# Nanobody substitutions against an oyster Myb/SANT-like domain

The target is the Myb/SANT-like DNA-binding domain-containing protein from Ostreidae.

Target sequence: MDAKKQRKANFSDVEVEVLVDAVGTSYKVLYGKFSPCLTNNMKTITWESVTEKVNAVSLQCTRGVVEVKKKWQDMQYAVKKKEAQRKKNLTQTGGGPSQLPMLKPWEEKVC

Starting nanobody (VHH), numbered sequentially along the chain: DVQLVESGGGLVQPGGSLRLSCAASESGVELKNVAWYRQGPGEQRELVAVILDSGLTEYADSVKGRFTISRDNAKNMVYLLMSNLRPEDTAVYYCNRLENSPWGQGTQVTVSS

The two are predicted to dock like this:
């Protein structure tokens, strides 16, 4: 018996670009500090809106809010890891050109 | 609210081709991220193809290899070139921006002998 389900389809490049753009547009709401003008309910509603935009271009399956938030977090982690390695290489080489690939356009927006 | 205007639909035989056009109803509106959808009789609207402002495209499996979405920035137009059409492609086709824009009237594509 295969107790594990087949993995859900990976996010397509189109879904990723839409996700990054939607989060960027709403960044202040999603990652701003709580205040009288910024509540947890506003953040929840905004993540639902981001998820709807991603689902507008989803061809394989409907994405859940939890899944979309997790994807965003994973992307942020991967980009931060890439940048940390690039900075380490620059320090070790004395400021010469980086030998690591540059960030992709959408990765720059994640930073 | 900017509505998009679809055109280019019609009656075509199986195996035929059509090119649909998508334009903004108002001047000065950039199309940026655009998708084509279709809705057959009694069916839900389904995604057919996407073109992002970056130029990235993606297609539903049912149309991959037969349909091509493209953009002409000089004319501020998006197109859907449909080739090797089949009866199951019969639907009203809509284009829409991914910025919560209202739906247009659509353009009817009918594939019948």
């Amino acid at each position: 018996m295969d107790a594990k389900k087949q993995r859900k389809a990976n996010f397509s490049d189109v879904e990723v670009e839409v996700l990054v753009d939607a989060v960027g547009t709403s960044y202040k709401v999603l990652y701003g500090k709580f205040s009288p003008c910024l509540t947890n309910n506003m953040k929840t509603i905004t993540w639902e809106s981001v998820t709807e935009k991603v689902n507008a271009v989803s061809l394989q399956c409907t994405r859940g809010v939890v899944e979309v938030k997790k994807k965003w977090q994973d992307m942020q982690y991967a980009v931060k890891k890439k940048e940390a390695q690039r900075k380490k290489n620059l320090t070790q080489t004395g400021g010469g050109p980086s030998q690591l690939p540059m960030l992709k356009p959408w990765e720059e927006k994640v930073c | 609210d900017v509505q998009l205007v679809e055109s280019g639909g019609g009656l075509v035989q199986p195996g035929g081709s059509l090119r649909l056009s998508c334009a903004a109803s108002e001047s000065g509106v950039e199309l940026k991220n655009v998708a084509w959808y279709r809705q057959g009789p009694g069916e839900q609207r389904e995604l057919v193809a996407v073109i992002l402002d970056s130029g990235l495209t993606e297609y539903a499996d049912s149309v991959k290899g037969r349909f091509t979405i493209s953009r002409d920035n000089a004319k501020n137009m998006v197109y859907l070139l449909m080739s090797n059409l089949r009866p199951e492609d019969t639907a009203v086709y809509y284009c829409n921006r991914l910025e919560n824009s209202p739906w247009g009237q659509g353009t009817q594509v009918t594939v019948s002998s």

All structures and binding outcomes described here come from computation rather than measurement.

## L52I, L56V, Y59L and L98I

The first candidate combines L52I, L56V and Y59L in CDR2 with L98I in CDR3, and comes out about level with the starting design in the prediction. Binder I52 keeps the leucine's contacts with target V14 and E17 but loses V18. The shorter V56 retains target D13 and gives up V14 and E17, while binder position 59 stays marginal. In CDR3, I98 adds target V18 and K53 to the existing V57 contact, and binder E99 comes near the like-charged target D21. These gains and losses may cancel, and the starting design remains the current lead.

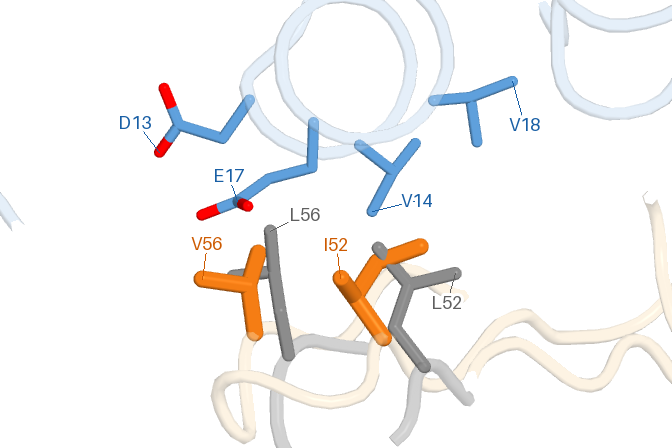
L56V and L52I with target D13, V14, E17 and V18; in close-ups, old side chains are gray, new ones orange and target residues blue. Each close-up shows one of several predicted models, with close polar atoms joined by dashes; the text follows the consensus of the predictions, so the two can differ.

## E99Y

With E99Y in CDR3, the nanobody is predicted to bind much more tightly. The glutamate has no stable contact with the target, whereas the tyrosine lies against target K53 and A56. Binder D61 also gains a hydrogen bond to target Q60. An aromatic ring can cover both the aliphatic stem of a lysine and an alanine methyl group, which probably contributes to the gain. This candidate becomes the current lead.

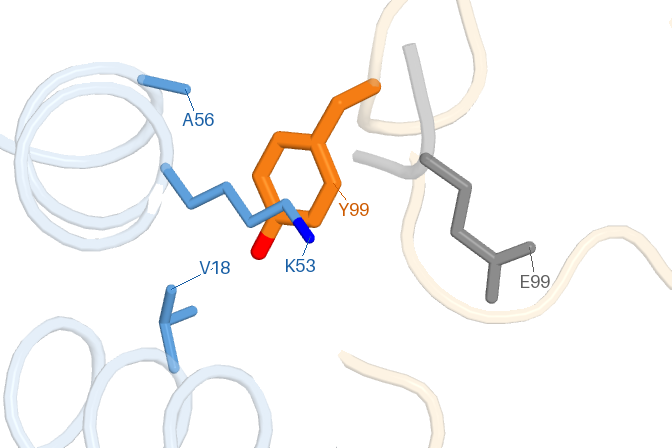
E99Y with target V18, K53 and A56.

## V50Y

V50Y, in CDR2, comes out far behind the current lead in the prediction. Binder V50 rests against target V57, but the tyrosine candidate has no reliably modelled binding position. The likely explanation is that a space suited to valine cannot accommodate a large ring. V50 is retained.

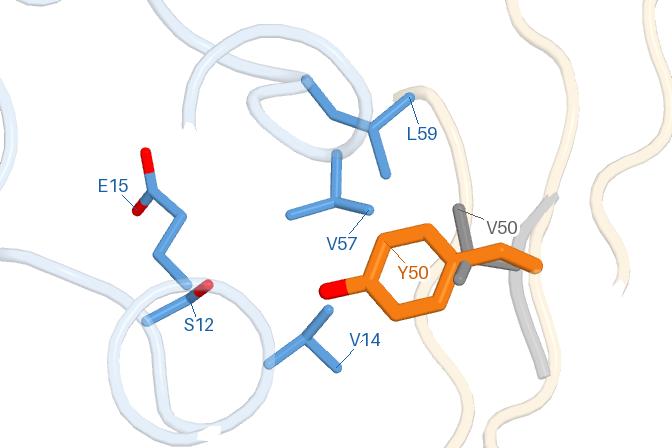
V50Y overlaid on the earlier design's pose, with target S12, V14, E15, V57 and L59.

## L56W

Substituting L56W in CDR2 gives much weaker predicted binding. The leucine contacts target D13 and V14, and with tryptophan the arrangement of the complex becomes uncertain. Since the smaller valine is tolerated here as part of the first candidate, the bulk of the indole is a plausible cause. The current lead keeps L56.

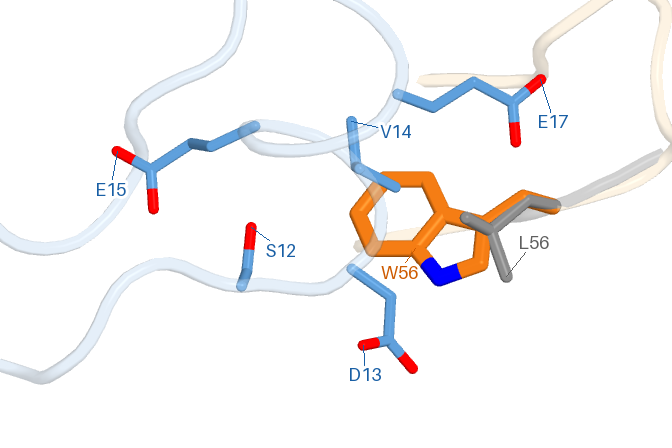
L56W overlaid on the earlier design's pose, with target S12, D13, V14, E15 and E17.

## Y99Q

The Y99Q candidate falls behind in the prediction. Glutamine does not maintain the tyrosine's contacts with target K53 and A56, and the hydrogen bond from binder D61 to target Q60 disappears. Framework Y37 gains a hydrogen bond to the backbone of target A56, apparently without compensating. Glutamine is uncharged, so the result suggests that the benefit of E99Y involves the ring as well as removal of a negative charge. Y99 stays.

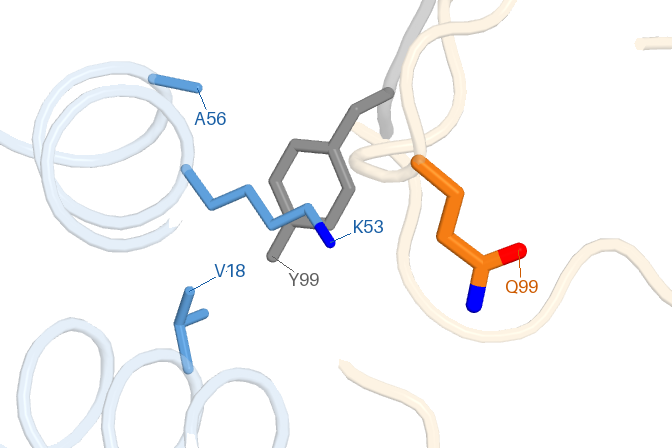
Y99Q with target V18, K53 and A56.

## E58L

E58L, in CDR2, is predicted to bind more weakly than the current lead. The glutamate contacts target V14 and L59, whereas the leucine meets V14 and E17 in a shifted pose. Binder L47 loses target L59, and binder L52 loses V14 and E17. New hydrogen bonds link binder Y37 to the target A56 backbone and binder S54 to target D21, which binder L56 also contacts. Although leucine might seem suited to nonpolar neighbours, it appears to favor a poorer placement of the whole nanobody, and it is not adopted.

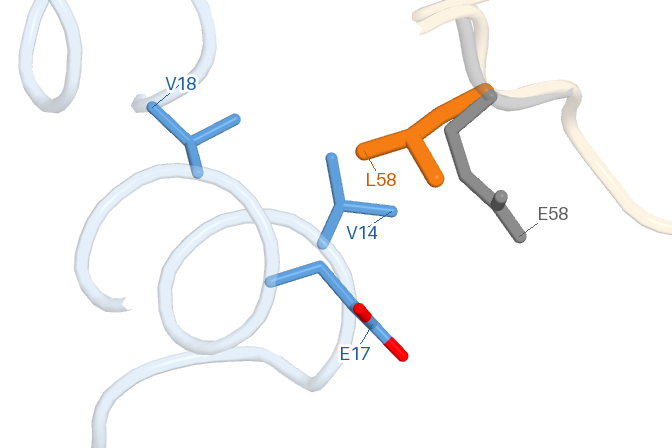
E58L with target V14, E17 and V18, the old binder overlaid on the new pose.

## E58D

At the same position, E58D comes out ahead in the prediction. Aspartate keeps the contacts with target V14 and L59, while binder V50 loses its contact with target V57. These contacts do not explain the gain, although a shorter side chain with the same charge may fit more comfortably. The candidate becomes the current lead, carrying E58D and E99Y.

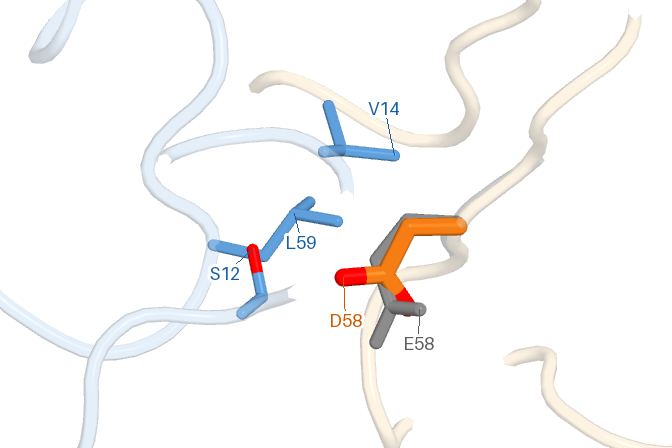
E58D with target S12, V14 and L59.

## N100R

Predicted binding is weaker with N100R in CDR3. Neither asparagine nor arginine engages the target consistently in this loop. Meanwhile, neighbouring binder Y99 loses target A56, and binder D61 loses its hydrogen bond to target Q60. The arginine seems to disturb existing contacts without finding a partner, and the current lead is unchanged.

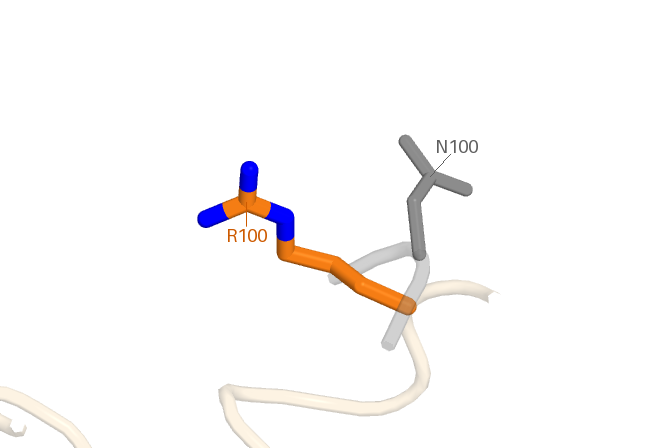
N100R, with no target residue close enough to be drawn.

## G28S, V34M, L98G and N100R

Combining G28S and V34M in CDR1 with L98G and N100R in CDR3 puts the candidate ahead in the prediction. Neither CDR1 position has a stable target contact before or after substitution. Binder G98 gives up the leucine's contact with target V57 and only grazes A56, but R100 now forms a salt bridge with target E52. Binder V50 regains target V57, while the contacts of binder D61 with target Q60 and binder Y99 with target A56 are lost.

Because N100R alone is unfavorable, its role appears to depend on the accompanying substitutions. A flexible glycine may let CDR3 bring the arginine to E52, though no candidate isolates that effect. All four substitutions pass into the current lead.

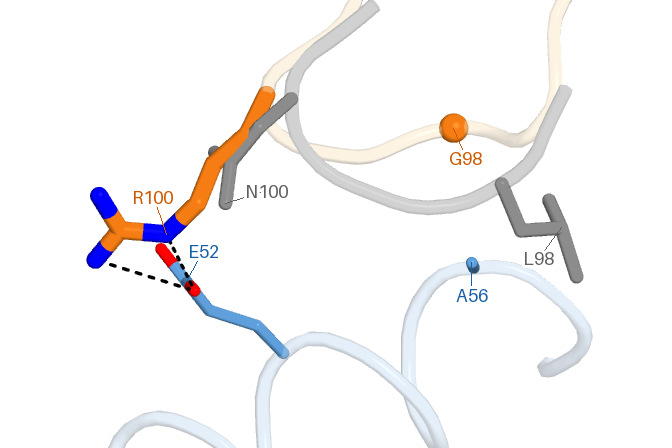
L98G and N100R with target E52 and A56, the old binder overlaid on the new pose.

## Y99N

Y99N is predicted to weaken binding. In the current lead, the tyrosine lies along target E52 and K53, whereas asparagine makes no lasting contact. The salt bridge from binder R100 to target E52 also disappears, suggesting that the ring helps position the adjacent arginine. Tyrosine is kept.

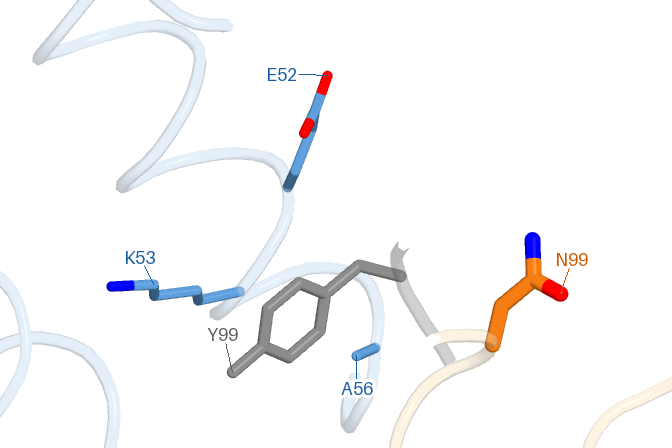
Y99N with target E52, K53 and A56.

## T57S

The CDR2 substitution T57S leaves predicted binding essentially unchanged. Threonine and serine both only brush target V14, so the deleted methyl group probably contributes little to the interface. The current lead retains T57.

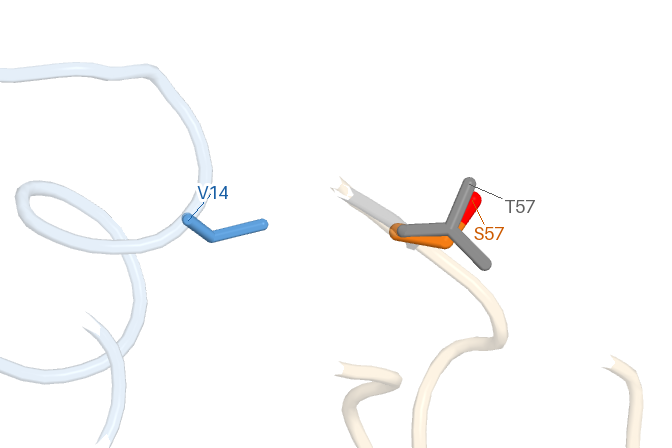
T57S with target V14.

## Y59H

With Y59H in CDR2, the candidate comes out level in the prediction. Either ring has only marginal contact with target L59, which is consistent with an insensitive position at the edge of the interface. The substitution is not carried forward.

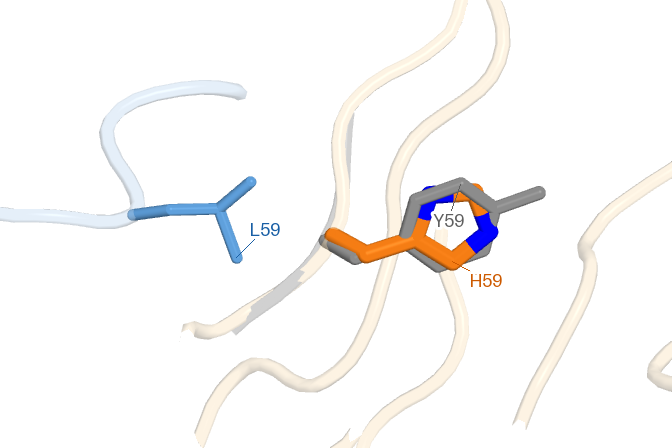
Binder Y59H with target L59.

## V50F

V50F is predicted to bind far more weakly. In the current lead, binder V50 nestles among target V14, V57 and L59, and the phenylalanine candidate cannot be placed on the target with confidence. Phenylalanine lacks the hydroxyl of tyrosine yet fares similarly, which points to ring size as the shared problem. V50 remains.

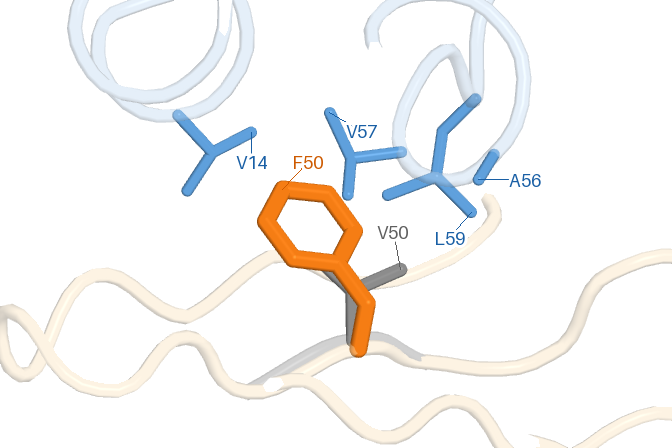
V50F overlaid on the earlier design's pose, with target V14, A56, V57 and L59.

## T57P

The prediction places T57P on a par with the current lead. Proline, like threonine, is only in slight contact with target V14. It restricts the backbone and removes an amide hydrogen, but the modelled interface seems to tolerate both effects. The current lead is unchanged.

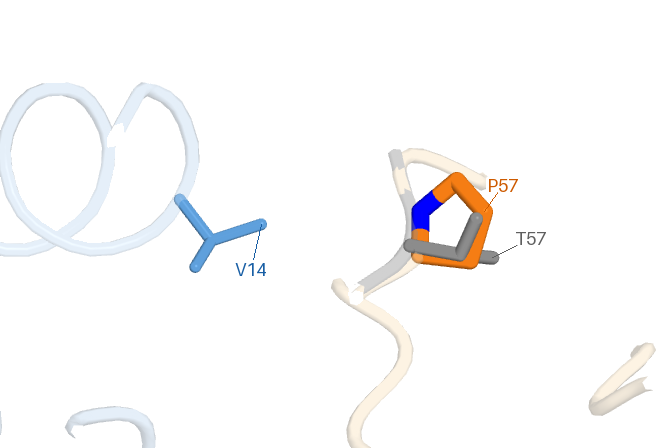
T57P with target V14.

## Y59T, R97W, G98N and R100Y

A candidate with Y59T in CDR2 and R97W, G98N and R100Y in CDR3 comes out behind in the prediction. Binder position 59 remains peripheral. Binder R97 and G98 only graze target A56, whereas W97 settles against target V57 and N98 against A56. However, Y100 has no stable contact to replace the salt bridge with target E52. Losing that charge pair may outweigh the added packing, although the individual effects cannot be separated. None of these substitutions is kept.

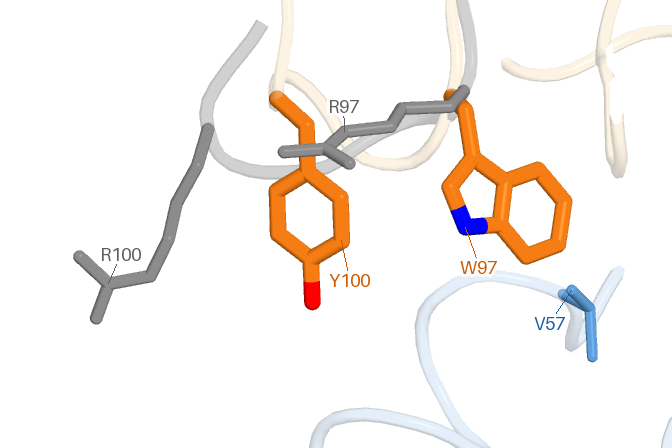
R100Y and R97W with target V57, the old binder overlaid on the new pose.

## N33S, V50S, S54V and D58Q

Together, N33S in CDR1 and V50S, S54V and D58Q in CDR2 leave the candidate far behind in the prediction. No dependable model of the complex emerges, so only the old contacts offer clues. Binder N33 is marginal to target V18, but the other residues are directly engaged. V50S puts a small polar group in place of the valine facing target V14, V57 and L59. S54V removes the hydroxyl available for hydrogen bonding to target E17, and D58Q lengthens and neutralizes a side chain beside target V14 and L59. Any of these could contribute, and the current lead stands.

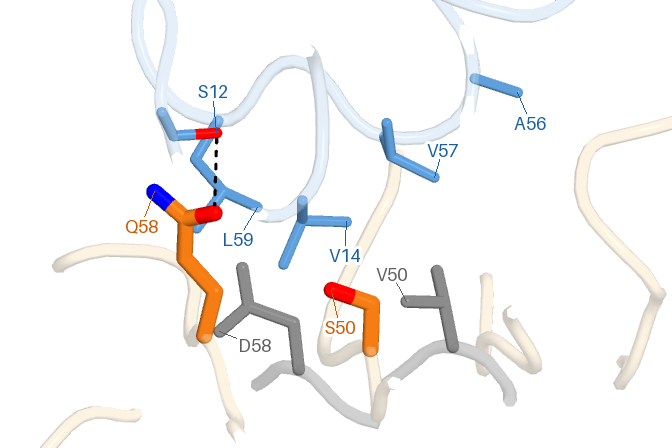
D58Q and V50S with target S12, V14, A56, V57 and L59.

## Y59S

Y59S makes no appreciable difference to predicted binding. Serine, like tyrosine, only skims target L59. Removing the entire ring has little effect, supporting the inference that this binder side chain contributes little to the interface. Y59 is retained.

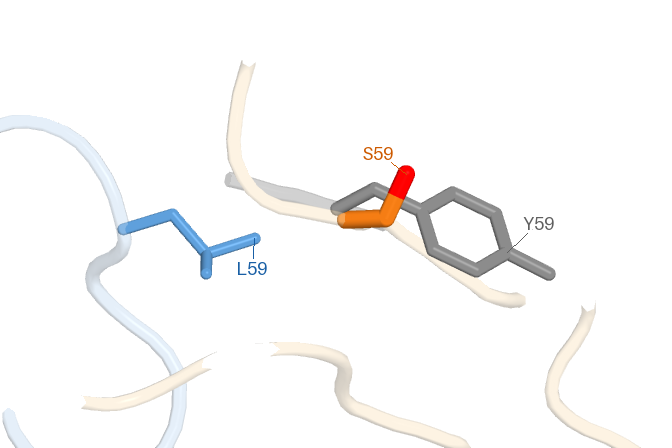
Binder Y59S with target L59.

## Y99H

The Y99H candidate is predicted to bind more weakly. Histidine contacts target E52 and forms a hydrogen bond with it, but lacks the tyrosine's contact with target K53. As with glutamine and asparagine, the result suggests that polar groups do not replace the broad packing surface of tyrosine. The current lead keeps Y99.

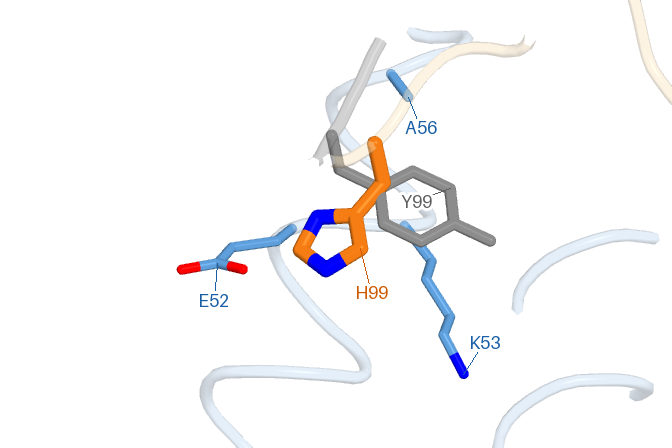
Y99H with target E52, K53 and A56.

## Final design and target preferences

The best design carries G28S, V34M, E58D, L98G, E99Y and N100R. It is predicted to bind much more tightly than the starting nanobody, and its interface is modelled with confidence.

Final sequence: DVQLVESGGGLVQPGGSLRLSCAASESSVELKNMAWYRQGPGEQRELVAVILDSGLTDYADSVKGRFTISRDNAKNMVYLLMSNLRPEDTAVYYCNRGYRSPWGQGTQVTVSS

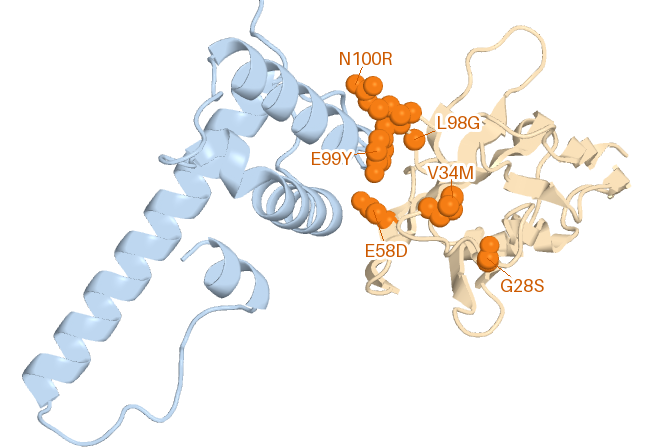
The final complex, with the target pale blue, the binder pale orange and side chains that differ from the start shown as orange spheres.

The predictions favor modest aliphatic side chains over the nonpolar patch formed by target V14, V18 and V57, in helices, and L59, in a loop. Framework L47 and CDR2 residues V50, L52 and L56 cover this patch, with L56 also reaching target D13. Binder S54 supplies a hydrogen bond to target E17. At binder position 58, beside target V14 and L59, aspartate is preferred to glutamate, and leucine is disfavored.

In CDR3, the predictions favor tyrosine at position 99, against target E52 and K53. Arginine at position 100 pairs with target E52, but is favored only in the design that also carries G28S, V34M and L98G. Binder positions 57 and 59 tolerate varied side chains without a predicted gain. The substitutions to avoid, on these predictions, are aromatic rings at binder position 50, tryptophan at 56, and smaller polar or acidic residues in place of Y99.